# Substitutions at a nanobody interface with CsgH

The site on CsgH, a curli-like amyloid fiber formation chaperone from Desulfocurvibacter africanus, poses a mixed chemical problem. Its strands place a positively charged arginine and lysine beside a nonpolar patch of alanine, glycine and leucine, so a binder must accommodate both charge and hydrocarbon.

Target sequence: MQGKLVSTTRDGLLHVQAVCVSKLQGRVSYELQVCKRGAGGVASSRQAGAKLALVGETPLADLRLSVGSKDVLSVVLRLRMDGHVASAELIHP

Starting nanobody (VHH): QVQLVESGGGLVQAGGSLRLSCAASGSTISGDDMGWYRQAPGKQRELVAAISDTGQTYYADSVKGRFTLSRDNAKNTVYLQMNSLKPEDTAVYYCNVFGAGEYWGQGTQVTVSS

Modelled complex:
């Protein structure tokens, strides 16, 4: 089991998709931690959930994050399925 | 918040069938992934079947081919059809929404006699 974070920039927003990649089906729980550092200071948020993971890719969450030219943003994804853990990180830019 | 009520359990002979129902109230469950779990005395609760918001299903190996999970969104209800029951299927059965945490209902007892 692996976590994956995919990002694109569209209309001044950073779109981040969190994905579970698995060889087995099962319940996957996840946590996303977002931290943004910029001219206005530091902001952070956390969300959590669970999905039925399928063989292959399963979308977990889709984030739309405002980002300015001087912002640094990190997204950390943590996954758990049947005692196995995985993580992924994305740093923007 | 969503409230879930399990029903349909009972005493059945091995080889028999039961249909469990999970009725939801307080919120619509059509957009949620859902699972059926079971817990036998002295054992940990285990996921036996799950259905995604798009209708894709998962079954544990111990029940695959014997159990069928379905969703009726108009009735806000999920069903577990259990066929070819075995004594090892004896447990309290629970349903839950994925991501709902540790809030469990009372469940429904299934007892399979040999």
């Amino acid at each position: 089991m692996q976590g994956k974070l995919v990002s694109t920039t569209r209309d001044g927003l950073l779109h981040v998709q969190a994905v579970c990649v698995s060889k087995l089906q099962g319940r996957v729980s996840y946590e996303l931690q977002v931290c943004k550092r910029g001219a206005g200071g530091v902001a952070s948020s956390r969300q959590a959930g669970a999905k039925l993971a399928l063989v292959g890719e399963t979308p977990l969450a889709d984030l739309r994050l405002s980002v300015g030219s001087k912002d640094v943003l990190s997204v950390v994804l943590r996954l758990r399925m049947d005692g196995h853990v995985a993580s992924a990180e994305l740093i923007h830019p | 918040q969503v409230q879930l009520v399990e029903s349909g359990g009972g005493l059945v002979q091995a080889g028999g069938s039961l249909r469990l129902s999970c009725a939801a109230s307080g919120s619509t469950i059509s957009g949620d992934d859902m699972g059926w779990y079971r817990q036998a005395p002295g054992k940990q609760r285990e996921l036996v079947a799950a259905i995604s918001d798009t209708g894709q299903t998962y079954y544990a190996d111990s029940v695959k081919g014997r159990f069928t999970l379905s969703r009726d969104n108009a009735k806000n209800t999920v069903y577990l059809q259990m066929n070819s029951l075995k004594p090892e299927d004896t447990a309290v059965y629970y349903c839950n929404v994925f991501g709902a945490g540790e809030y469990w209902g009372q469940g429904t007892q299934v007892t399979v006699s040999s």

All structures and outcomes here are computed predictions, not laboratory measurements. Numbering is sequential along each chain. Every substitution is in the binder, and each mutant is compared with its parent, the best design so far.

## S52Y and Y58V

In CDR2, S52 rests against target L52, and Y58 against target Q25 and L52. With S52Y and Y58V, the mutant is predicted to bind far worse. No reliable pose emerges. Tyrosine may crowd the leucine, or valine may fall short of it.

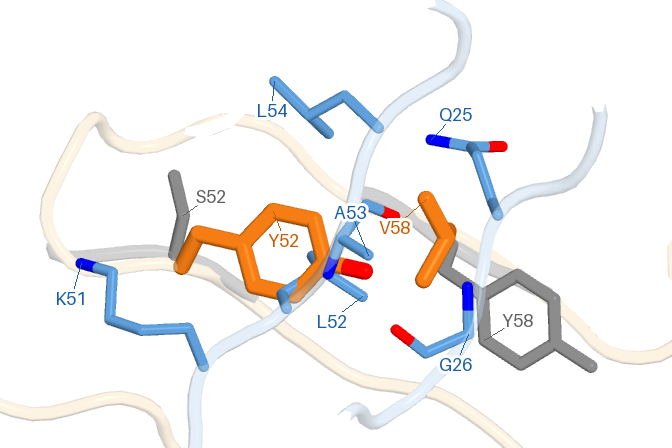
S52Y and Y58V overlaid on the parent's pose, with old side chains gray, new ones orange, and target residues including Q25 and L52 blue. Here and below, any dashes link polar atoms that lie close in one sampled model; the description keeps to bonds found in a majority of the models.

## I51M

I51M alters a CDR2 residue that only grazes target L52. The mutant is predicted to bind far worse and has no dependable placement. Contacts do not explain this, although isoleucine may support the shape of CDR2.

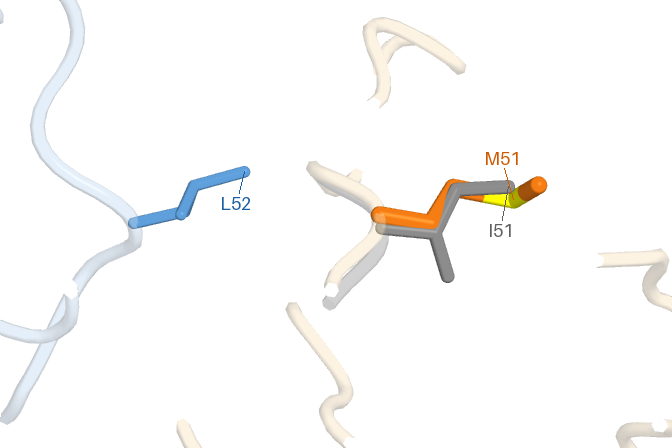
I51M beside target L52.

## Y58M and G99Q

Y58M replaces the ring against target Q25 and L52, while G99Q replaces a CDR3 glycine that brushes target R27, G49 and A50. This mutant is predicted to bind better and becomes the parent.

M58 keeps both partners, Q99 makes a backbone hydrogen bond to target R27, and binder A100 now meets target A48. Binder S52 loosens from target L52, and binder T57 loses its backbone hydrogen bond to target Q25. Closer CDR3 engagement may outweigh these losses, but neither substitution can be credited alone.

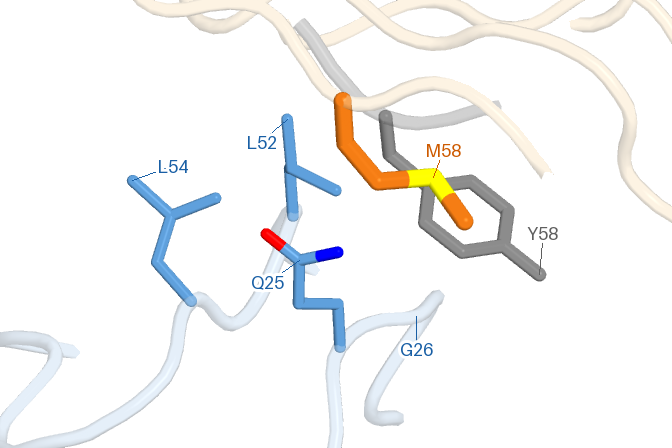
Y58M with target Q25, L52 and L54.

## A50D, F98G and E102W

Binder A50 touches target L52, binder F98 lies across target R27, A50, K51 and L52, and binder E102 forms a salt bridge with target R27. Combining A50D, F98G and E102W gives a mutant predicted to bind far worse. Its pose is uncertain. Losing the ring and placing a charge beside leucine are both plausible causes.

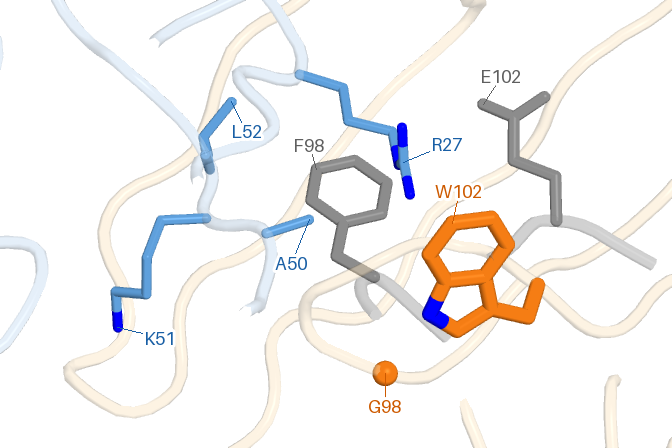
E102W and F98G overlaid on the parent's pose, with target R27, A50, K51 and L52.

## D33N, F98L and A100V

D33, in CDR1, contacts target K51 and L52, forming a salt bridge with the lysine and a hydrogen bond to the leucine's backbone. D33N comes with F98L, at the central ring, and A100V, beside target A48. The mutant is predicted to bind far worse, with no settled pose. Although the changes look conservative, they remove a charge and a flat surface that may both matter.

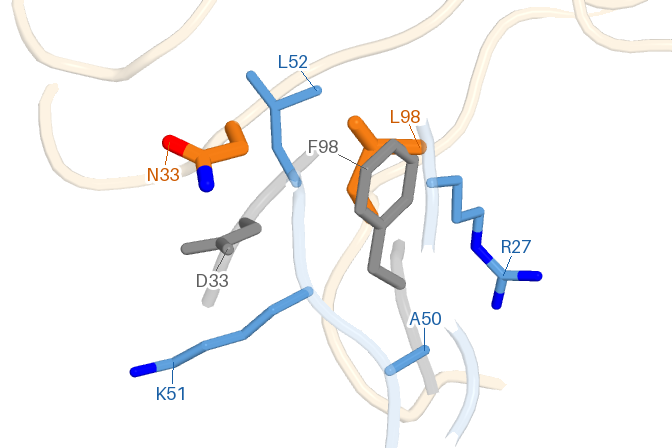
F98L and D33N with target R27, A50, K51 and L52.

## D33P, F98E and A100N

D33P, F98E and A100N alter the same positions, which contact target R27, A48 and A50 through L52. This combination is also predicted to bind far worse. It cannot be placed reliably, perhaps because proline cannot pair with target K51 and glutamate suits the nonpolar patch poorly.

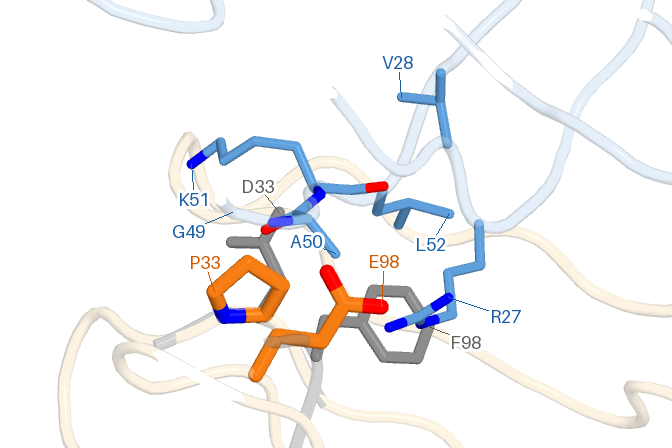
F98E and D33P overlaid on the parent's pose, near target R27, K51 and L52.

## Y59F, F98P and Q99D

Y59F changes a residue with no steady target contact, F98P replaces the central ring, and Q99D changes the backbone partner of target R27. The result is predicted to bind far worse and lacks a clear pose. Proline may distort CDR3 as well as removing aromatic packing.

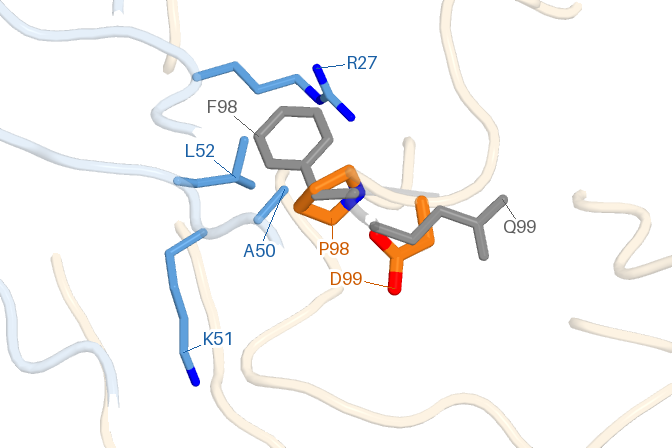
F98P and Q99D with target R27, A50, K51 and L52.

## Q56W

Q56W replaces a CDR2 glutamine lying against target L54. The tryptophan mutant is predicted to bind far worse. No trustworthy complex results, suggesting that a bulky, rigid ring does not fit here despite the nonpolar neighbor.

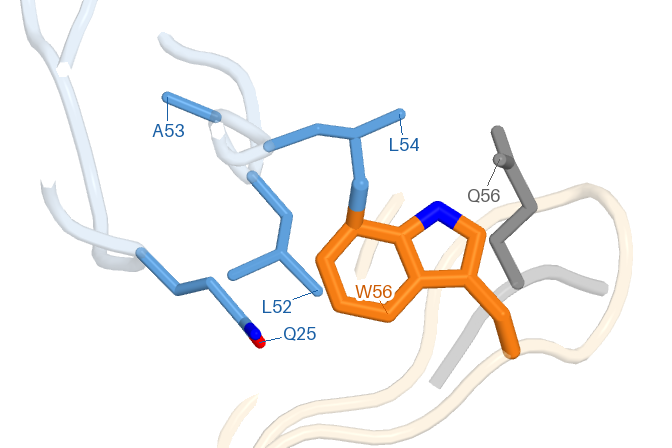
Q56W with target Q25, L52, A53 and L54.

## D33H, D53Y and N96L

Binder D33 and D53 each form a salt bridge with target K51, while N96 skims target R27. With D33H, D53Y and N96L, the nanobody is predicted to bind far worse. Its placement is unresolved, possibly because the lysine loses both acidic partners to larger rings.

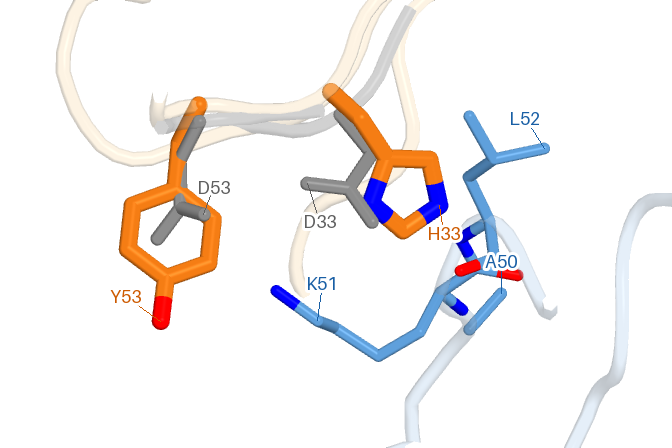
D33H and D53Y overlaid on the parent's pose, with target A50, K51 and L52.

## Q56R

Q56R exchanges the glutamine against target L54 for arginine. The mutant is predicted to bind about as well as the parent and is not carried forward. R56 keeps the leucine contact, probably because its flexible hydrocarbon stem serves as glutamine's does.

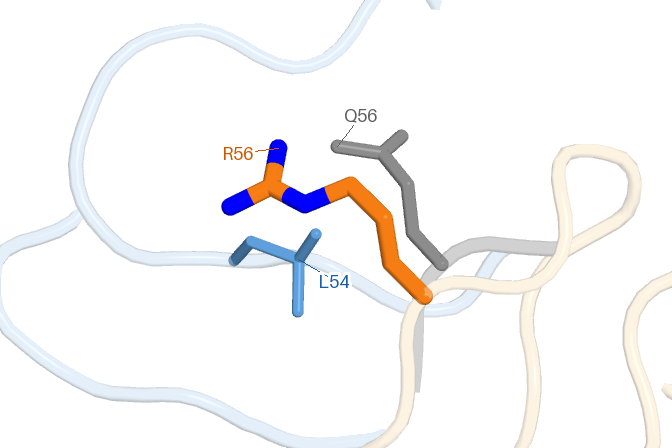
Q56R beside target L54.

## F98M

F98M changes only the ring spanning target R27, A50, K51 and L52. This mutant is predicted to bind far worse. M98 touches target R27 and L52 and makes a backbone hydrogen bond to the arginine, but no longer covers target A50 or K51. Binder Q99 loses its hydrogen bond, and binder A100 leaves target A48. The broad ring thus appears both to cover the strand and to position the neighboring CDR3 residues.

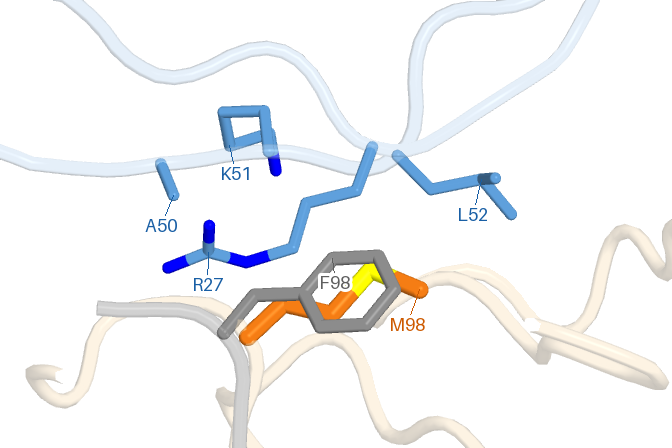
F98M with target R27, A50, K51 and L52.

## S52T, G101R and E102S

In the parent, S52 grazes target L52, G101 grazes target R27, and E102 lies against that arginine in a salt bridge. Together, S52T, G101R and E102S give a mutant predicted to bind better, and all are carried forward.

T52 rests against target L52, R101 has no steady contact, and S102 only brushes target R27. The E102 salt bridge disappears, as does the one between binder D53 and target K51. Threonine's added methyl may improve packing, though its effect is not isolated.

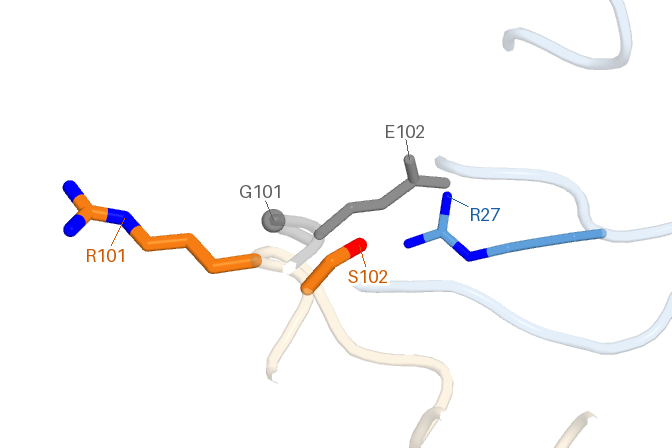
E102S and G101R with target R27.

## D33Y and M58S

D33Y replaces the acid paired with target K51, and M58S shortens the side chain against target Q25 and L52. The mutant is predicted to bind far worse and yields no credible pose. Lost charge pairing, lost nonpolar cover or both could be responsible.

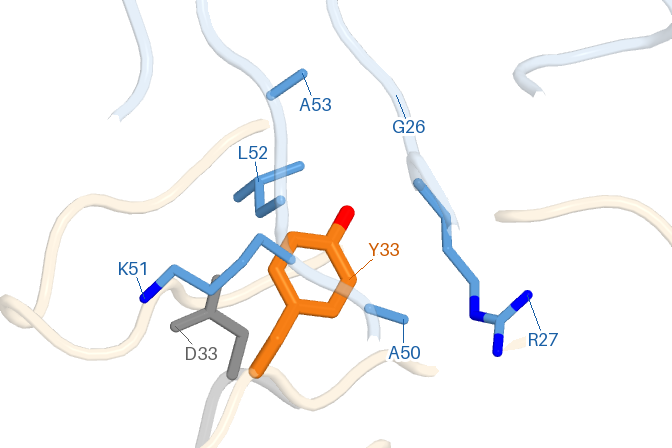
D33Y overlaid on the parent's pose, near target R27, K51 and L52.

## D32Y

D32Y changes a CDR1 aspartate with no steady target contact. The mutant is predicted to bind better and becomes the parent. Y32 makes no steady contact either, so the interface contacts leave the gain unexplained.

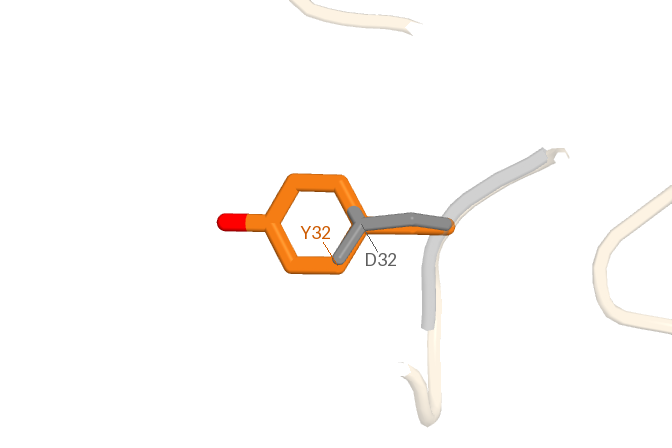
D32Y, with no target residue close enough to draw.

## T52S and F98Q

T52S removes a methyl beside target L52, and F98Q replaces the ring over target R27, A50, K51 and L52. This pair is predicted to bind far worse, without a well-defined pose. Ring loss is the likelier cause, since earlier parents tolerate serine at binder position 52.

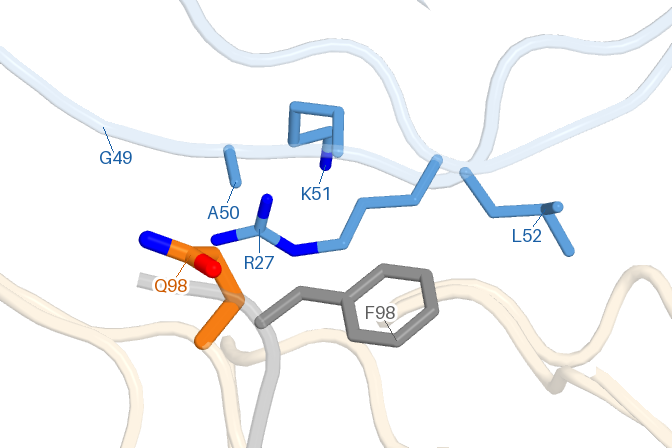
F98Q overlaid on the parent's pose, near target R27, A50, K51 and L52.

## A50E

A50E replaces the binder's small alanine against target L52. On its own, it produces a mutant predicted to bind far worse. The pose is unreliable, probably because a larger, charged group fits poorly against the leucine, which is also consistent with the mutant containing A50D.

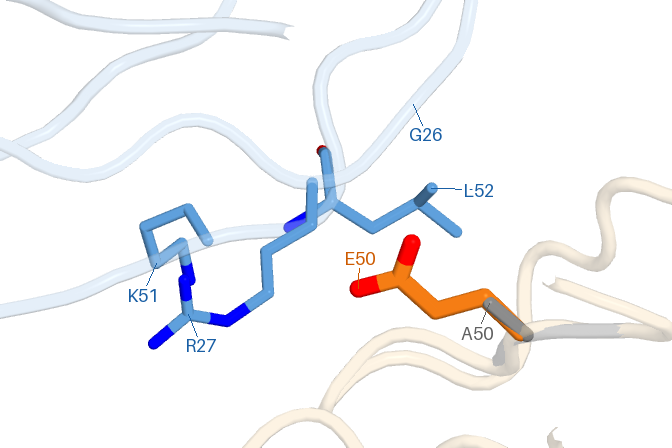
Binder A50E overlaid on the parent's pose, near target R27, K51 and L52.

## M58K

M58K puts lysine where methionine contacts target Q25 and L52. The mutant is predicted to bind far worse. K58 retains both contacts, but binder Q56 separates from target L54. Because tyrosine and methionine are both accepted, the likely cost is holding a charge against a nonpolar surface.

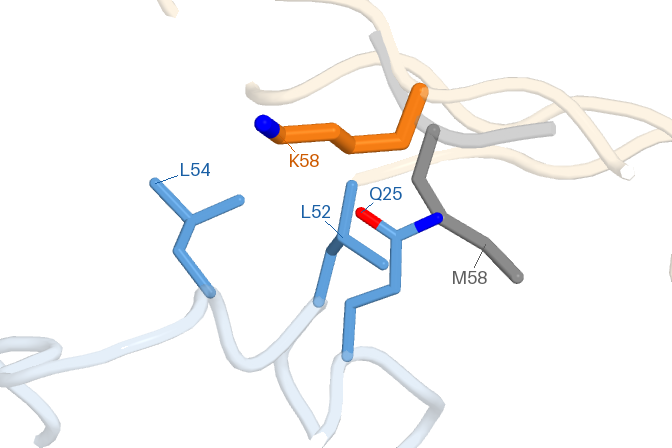
M58K with target Q25, L52 and L54.

## D33E, I51F and F98H

D33E lengthens the acid paired with target K51, I51F enlarges a residue grazing target L52, and F98H changes the central ring. The mutant is predicted to bind far worse and has no convincing pose. Keeping a charge and a ring may be insufficient when reach and polarity change, although I51F could also contribute.

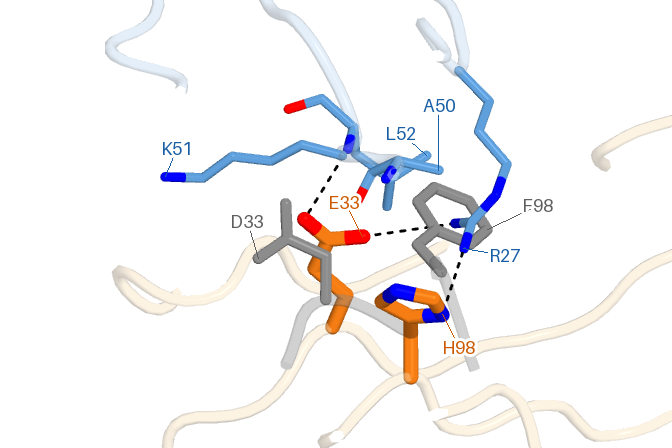
D33E and F98H with target R27, A50, K51 and L52.

## The resulting design

The best design carries D32Y, S52T, Y58M, G99Q, G101R and E102S. It is predicted to bind far better than the starting nanobody, and its interface is modelled with confidence.

Final sequence: QVQLVESGGGLVQAGGSLRLSCAASGSTISGYDMGWYRQAPGKQRELVAAITDTGQTMYADSVKGRFTLSRDNAKNTVYLQMNSLKPEDTAVYYCNVFQARSYWGQGTQVTVSS

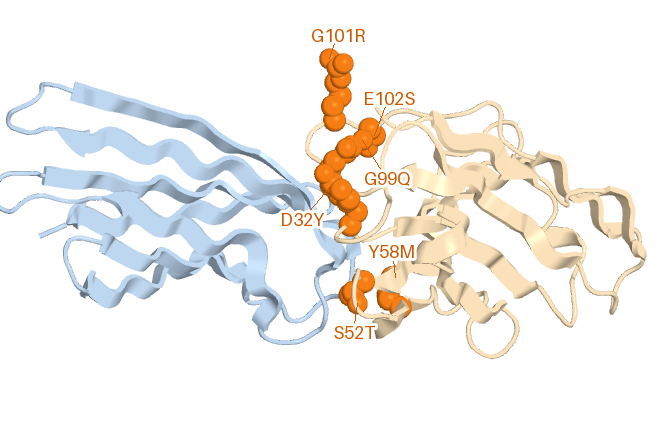
The final complex, with the target pale blue, the binder pale orange, and side chains that differ from the start as orange spheres.

## What the site favors

The predictions favor phenylalanine at binder position 98, spanning target R27, A50, K51 and L52, where even methionine is a poor replacement. Beside it, binder Q99 makes a backbone hydrogen bond to target R27, and binder A100 meets target A48. Binder D33 pairs with target K51 in every parent and appears worth keeping, though it is never changed alone. The salt bridges from binder D53 and E102 appear dispensable.

Around target L52, the predictions favor uncharged binder residues of suitable size: alanine at 50, threonine at 52 and methionine at 58. Flexible glutamine or arginine at binder position 56 suits target L54, while binder I51 and Y32 are preferred for reasons the contacts do not reveal. The binder changes to avoid, on these predictions, are charge at 50, lysine at 58, tryptophan at 56 and loss of the phenyl ring at 98.